Designing a minibinder for a Legionella transcription activator

A tryptophan on a target helix, met by both helices of the starting binder, is the landmark of this site. The target is an effector-binding transcription activator from Legionella, possibly a single domain of it, and the binder has 67 residues. Every structure and outcome here is computed rather than measured.

Target sequence: MTFKEPKLTTLDSFLISGLSVRTKNSEEFNQNTAKLPKLWEEFSLVANRLTHFTKNSEIFGVYTDYESDATDYYKVTVGMSTEKSVPEFSTVKIHPGNYLVFSGKGVMPKTVIETWLRIWTYFESCTEYKRNYISDFEHYRGDEVNIYIGASYNPLN

Starting binder: MTKEERIRALEMEAMALLRRFLGQAKFRRPQALAAGRMSLVLTDEEMERAYEEFKEVLMDFVRERMQ

Computed backbone of the complex, before any changes:
Amino acid sequence: MTFKEPKLTTLDSFLISGLSVRTKNSEEFNQNTAKLPKLWEEFSLVANRLTHFTKNSEIFGVYTDYESDATDYYKVTVGMSTEKSVPEFSTVKIHPGNYLVFSGKGVMPKTVIETWLRIWTYFESCTEYKRNYISDFEHYRGDEVNIYIGASYNPLN
Amino acid sequence: MTKEERIRALEMEAMALLRRFLGQAKFRRPQALAAGRMSLVLTDEEMERAYEEFKEVLMDFVRERMQ
């Protein structure tokens, strides 16, 4: 496993349209209450209709509307970038601001799992930044995944 | 949050990640083929094996933090 420093970038806001659910990790732990596998399955049935409203068909997994942090409720959206809201689909906004970008390339799902392990490891010891829990997203393109973690300067620095 | 609470929260987050990727694998197959993105395609058998392998990887990651 190659440890690589994330890249700091600043984004303007943009929109992701798709399907959404609210969940929390303890509900996902139990297969009887887990919503995320079905969300992706349901999106596969409607994704073709959404492509008519996008410039490209790249897939985003988006995490927004955190009640607090990763331990409480948040919204997950699976979708594509659109210029405006799309009828019949949920639309969420990627918060404008600073993001730490963790990149991986290779066979899925190995690559995206390993990328999240790097993210969790990074934030265990990071003193410069902390996650802001406003919006985070995974951007999938070919065999590449780029995971954008919304971050702010740690106020103790 | 206590160390024990942080570890349990990480375990829950890890399992949520695994469950999401089970759904993603089923979604990506037709779209990856249409876009020529063959590296995103897994058979059902490959996905089941990958799920079990990555469950062990993630649980080892969690266990390391319990010590």

Each step is compared with the reference, the best design so far, and its mutations are kept only if it ranks better.

What does F27M+E64R do to the starting design? It ranks about the same. In the binder's first helix, Phe27 lies against target Trp40, Phe43, Ser44 and Ile59. Methionine keeps only Trp40 and Ser44, which suggests that the ring is dispensable. Binder position 64 makes no lasting contact either way.

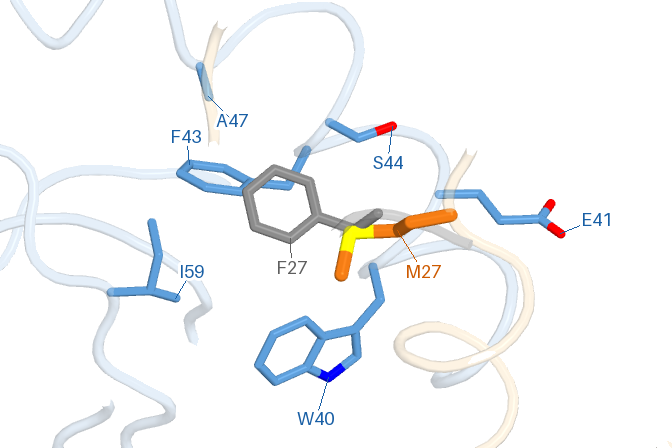
F27M near target Trp40, Phe43, Ser44 and Ile59, with the old side chain gray, the new one orange and target residues blue. Here and below, any dashes link polar atoms that lie close in one sampled model; the text follows the consensus of the predictions, so the two can differ.

How does R20S+F54Q fare? It ranks better and becomes the reference. Binder Arg20 had a salt bridge to target Glu138 and a hydrogen bond to Tyr63; serine gives these up and bonds to target Trp40. In the second helix, Gln54 keeps target Lys110 and Ile113 but leaves Pro109. Burying a long, charged side chain may cost more than its bonds repay, though either mutation could be responsible.

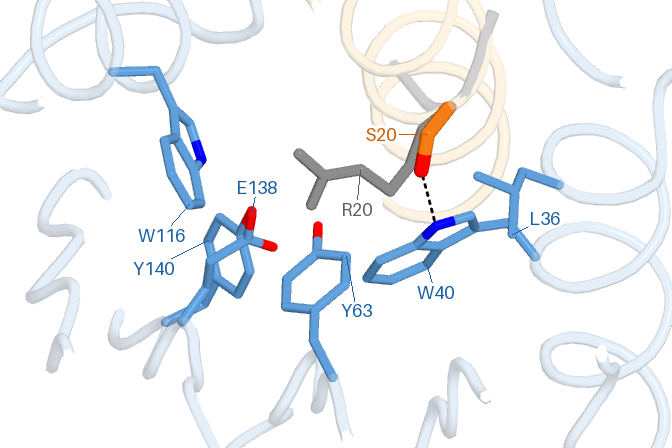
R20S among target Leu36, Trp40, Tyr63 and Glu138.

What comes of E13Q+L22E? The pair ranks better and is kept. Binder Gln13 stays against target Trp120, losing the glutamate's hydrogen bond to it and its contact with Asn25. Binder Glu22 reaches target Pro37, where leucine had no steady partner. That added contact may help, but its share is unknown.

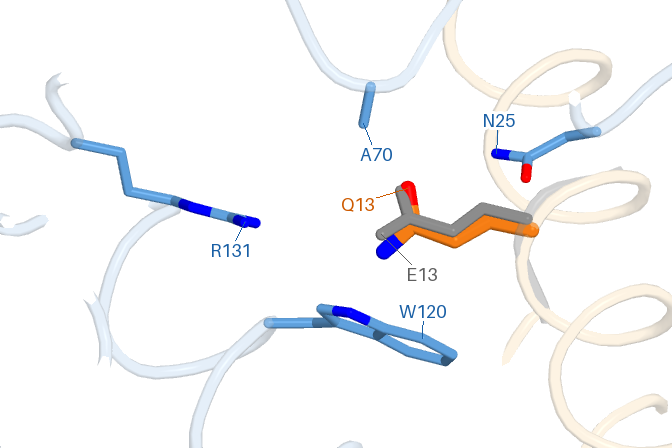
E13Q beside target Asn25 and Trp120.

And L17V+Q54F? This design ranks far worse. Binder Leu17 sits on target Ile113, Trp116 and Trp120, and the shorter valine, also a poorer helix former, loses Trp120. Binder Phe54 retains target Ile113 but drops Lys110. Both mutations plausibly loosen the fit along this target helix.

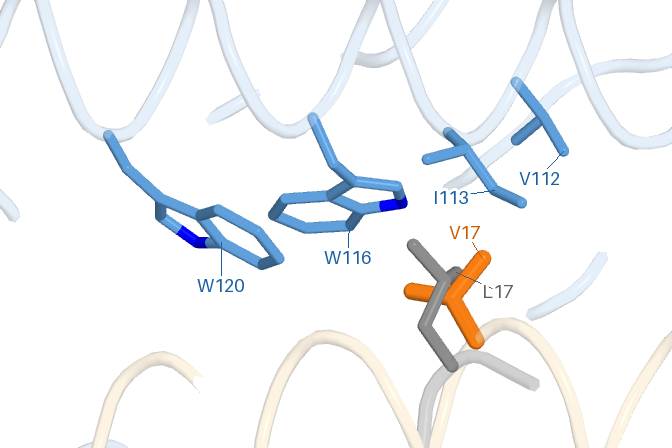
L17V with target Ile113, Trp116 and Trp120.

Where does M12Y+S39Y land? It ranks better, giving a new reference. Binder Tyr12 meets target Asn25, Ser26 and Phe29, as methionine did. In the binder's loop, Tyr39 rests on target Met108 and Pro109, a nonpolar surface that serine left alone. Either ring could account for the gain.

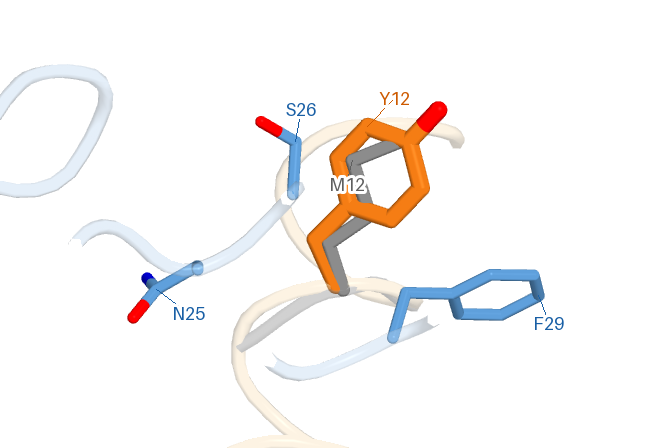
M12Y beside target Asn25, Ser26 and Phe29.

What happens with P30A+Y39D? It ranks better, and both mutations carry forward. Binder Asp39 abandons the tyrosine's contacts, while Ala30 just grazes target Ser44. Elsewhere, binder Gln24 and Ala25 reach target Pro109, and binder Lys26 forms a salt bridge with target Glu41. Removing a proline may let the first helix settle differently, although that mutation is not tested alone.

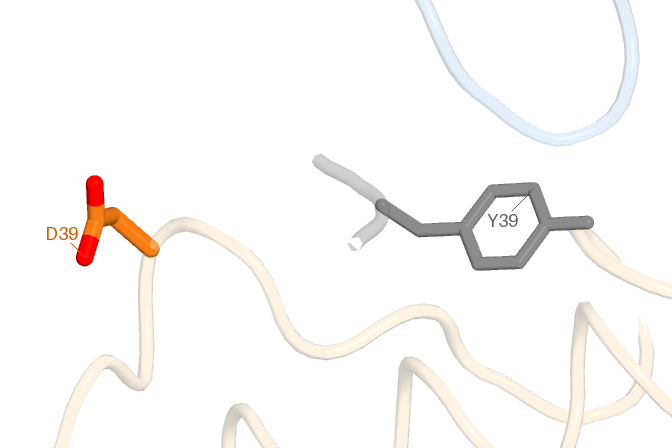
Y39D, with the old binder laid onto the new pose and no target residue near enough to draw.

How does E11I+R65E compare? It ranks level with the reference, which stays. Binder position 11 touches target Phe29 with either side chain. Binder Glu65 replaces a salt bridge to target Glu124 with a close pairing of negative charges. That should be unfavorable, so the contacts do not explain the tie.

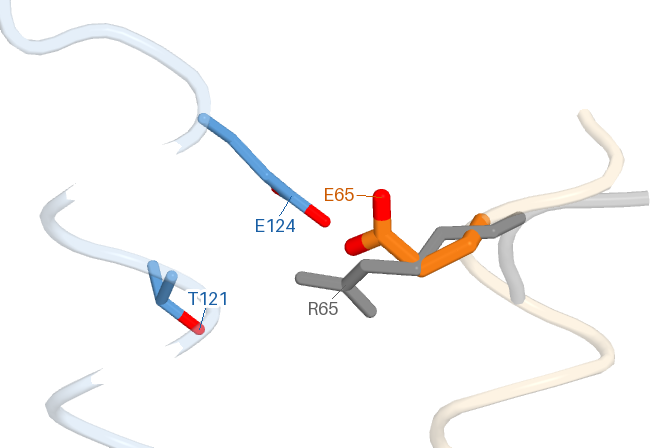
R65E near target Thr121 and Glu124.

What about A9S+L10F? The result ranks worse. Binder position 9 skims target Thr71 before and after. Phe10 trades the leucine's light touch on target Trp120 for contact with Glu124, and binder Ala25 loses target Pro109. A nonpolar ring beside a carboxylate may be a poor match.

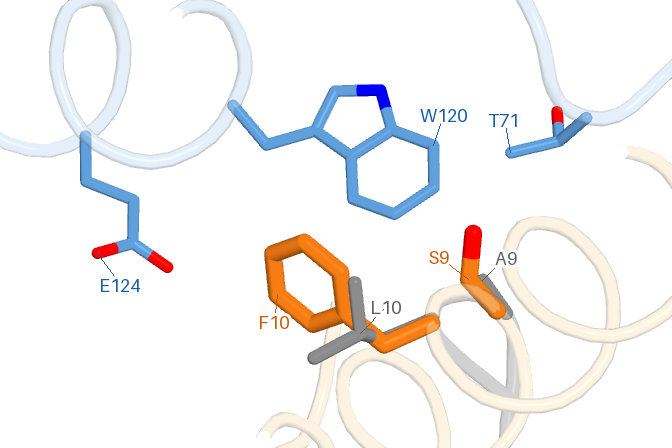
L10F and A9S with target Thr71, Trp120 and Glu124.

What is the effect of R19F+E22F? This pair ranks worse. Binder Arg19 donates hydrogen bonds to the backbone of target Glu28 and Phe29, which phenylalanine cannot do, and both mutated positions lose target Pro37. The missing bonds are a likely cause, though Phe22 may contribute.

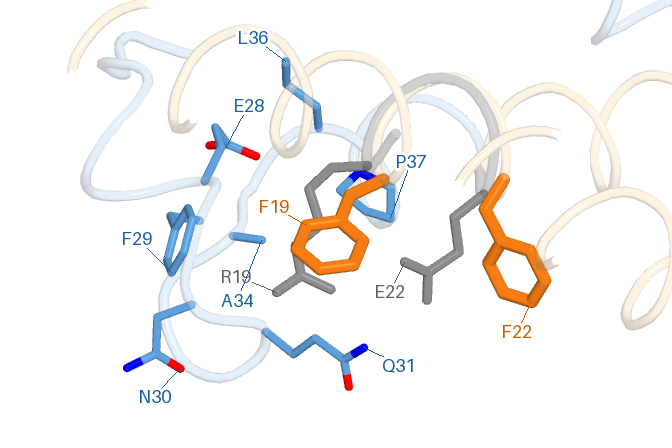
R19F and E22F near target Glu28, Phe29, Gln31 and Pro37.

How does S20M+R28M turn out? It ranks worse than the reference. Binder Met20 touches target Val112 in place of the serine's hydrogen bond to Trp40. Binder Met28 keeps target Met108 and adds Pro109, but the salt bridge from binder Lys26 to target Glu41 disappears. Together with the arginine result, this hints that long side chains fit position 20 poorly.

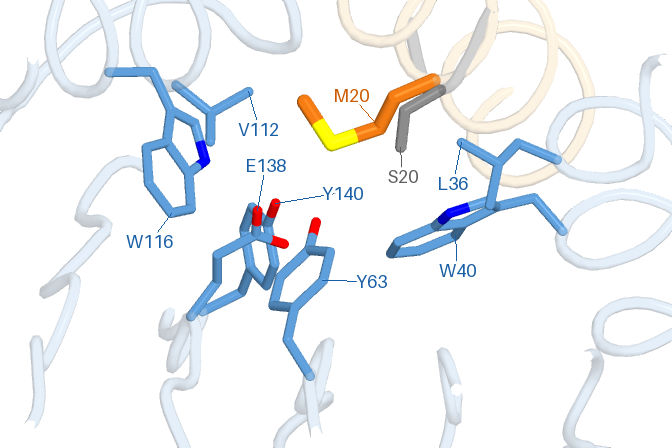
S20M among target Leu36, Trp40, Tyr63 and Val112.

What follows from E11K+R19P? The design ranks far worse. Binder Lys11 still meets target Phe29, but Pro19 loses the arginine's backbone bonds along with its contacts to target Gln31 and Ala34. Proline also lacks the amide hydrogen that a helix relies on, so it may distort the binder; neighboring Ala16 and Glu22 both lose contacts.

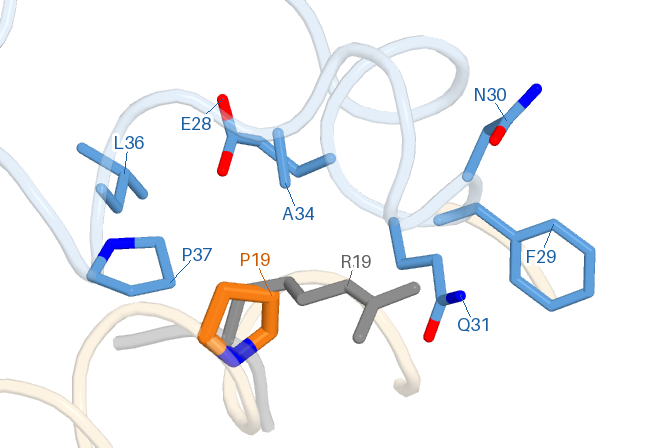
R19P near target Glu28, Phe29, Ala34 and Pro37.

Where does A16Y+E22Y stand? It ranks far worse. Binder Ala16 nestles against target Asn25 and Glu28, whereas tyrosine extends to target Leu36 and hydrogen-bonds to Tyr63. Meanwhile binder Arg19 loses its packing against target Glu28 and Ala34, and binder Tyr22 leaves target Pro37. The extra bulk may displace neighbors, outweighing the new bond.

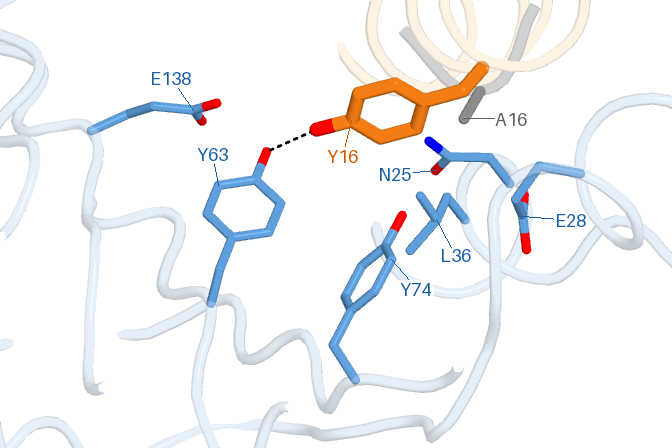
A16Y among target Asn25, Glu28, Leu36 and Tyr63.

What does A25L+F27L bring? It ranks better and takes over as the reference. Binder Leu25 offers target Pro109 more nonpolar surface than alanine did. Binder Leu27 keeps target Trp40, Phe43 and Ser44 but not Ile59, and binder Ser20 loses its bond to Trp40. Fuller cover of the proline is one possible explanation.

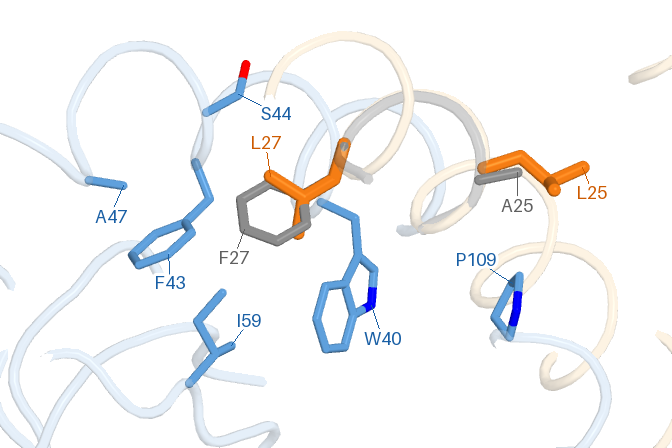
F27L and A25L with target Trp40, Phe43, Ser44 and Pro109.

How does L10F+F61W do? The ranking is essentially unchanged. Binder Trp61 keeps the phenylalanine's contacts with target Leu117 and Trp120 and adds a hydrogen bond to Thr121. Binder position 10 shifts from brushing target Trp120 to brushing Glu124. Any benefit from the bond appears small or offset.

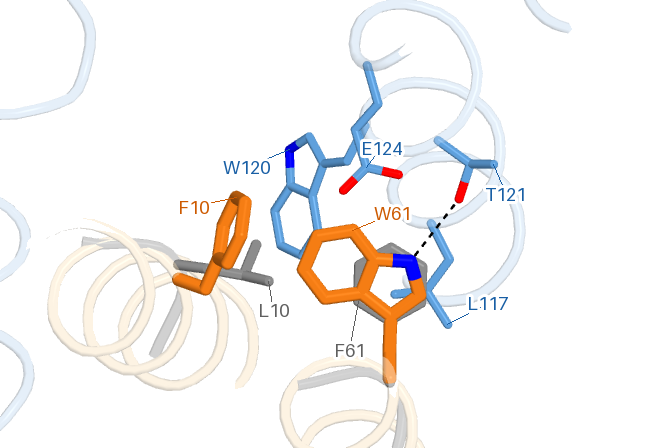
F61W and L10F near target Leu117, Trp120, Thr121 and Glu124.

And G23W+V57I? This step ranks far worse. Binder Gly23 lies close to target Pro37, Trp40 and Glu41; tryptophan there presses on Trp40, while binder Glu11, Phe21 and Lys26 each lose a contact. Binder position 57 only grazes target Leu117 in either form, so crowding at 23 seems the likelier cause.

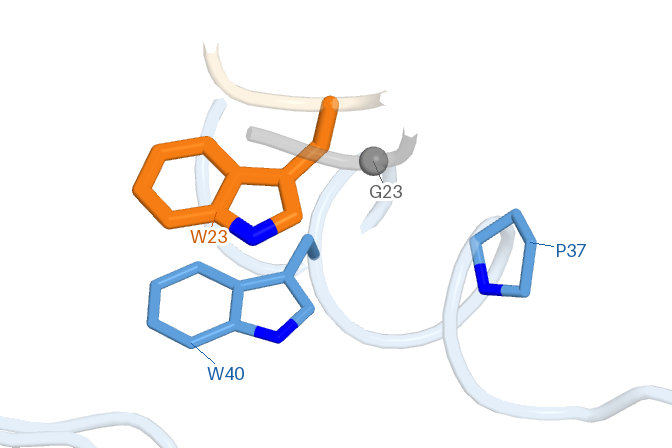
G23W beside target Pro37 and Trp40.

What results from L27F+F61Y? It ranks on a par with the reference. Binder Phe27 regains target Ile59, and the hydroxyl of binder Tyr61 adds hydrogen bonds to target Thr121 and Glu124 while the ring keeps its partners. Such bonds may merely replace ones made with water.

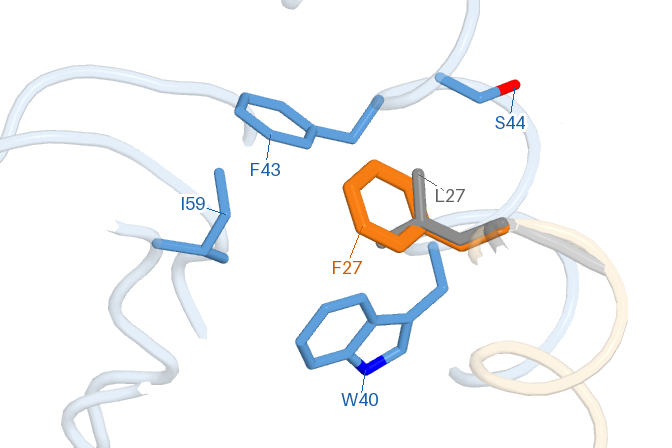
L27F among target Trp40, Phe43, Ser44 and Ile59.

How is Y12E+R28Y placed? It ranks about the same. Binder Glu12 keeps target Asn25, Ser26 and Phe29, and binder Tyr28 covers target Met108 and Pro109 as arginine did. Both positions seem to accept quite different chemistry.

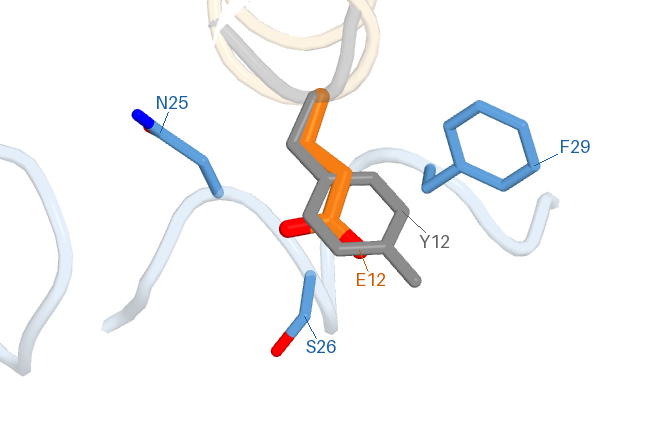
Y12E beside target Asn25, Ser26 and Phe29.

What of L27F+R28Y? The ranking hardly moves, so the reference stays. Binder Phe27 again reaches target Ile59 and Tyr28 keeps the arginine's partners, while binder Gln24 loses its packing against target Tyr140. Aromatic rings here show no net advantage.

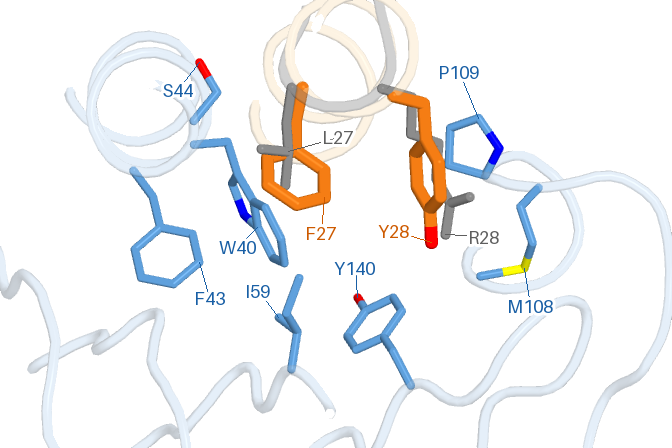
L27F and R28Y with target Trp40, Ile59, Met108, Pro109 and Tyr140.

The best design overall carries M12Y+E13Q+R20S+L22E+A25L+F27L+P30A+S39D+F54Q. It ranks far better than the start, and its interface is predicted with confidence.

Final binder: MTKEERIRALEYQAMALLRSFEGQLKLRRAQALAAGRMDLVLTDEEMERAYEEQKEVLMDFVRERMQ

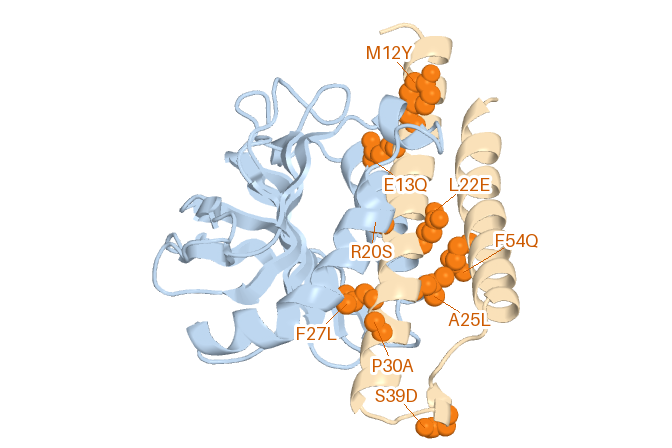
The final complex, with the target pale blue, the binder pale orange and side chains that differ from the start as orange spheres.

What does this target want from a binder? Because mutations come in pairs, preferences at single positions are inferences. The predictions favor nonpolar side chains, binder Leu17, Phe21, Leu25, Leu58 and an aromatic at 61, along the target stretch from Pro109 to Trp120. Binder position 27 wants a hydrophobic residue against target Trp40, with leucine, phenylalanine and methionine all workable. Among polar contacts, they favor binder Arg19 bonding to the backbone of target Glu28 and Phe29, Glu22 by target Pro37, Gln24 bonding to target Tyr140, and Gln54 by target Lys110 and Ile113. Binder positions 12 and 28 look more permissive.

The predictions also favor small residues at binder positions 16, 20 and 23. They argue against bulk there, proline in the first helix, a shorter side chain at 17 and aromatic rings at 22. An extra hydrogen bond or salt bridge is not by itself a sign of stronger predicted binding.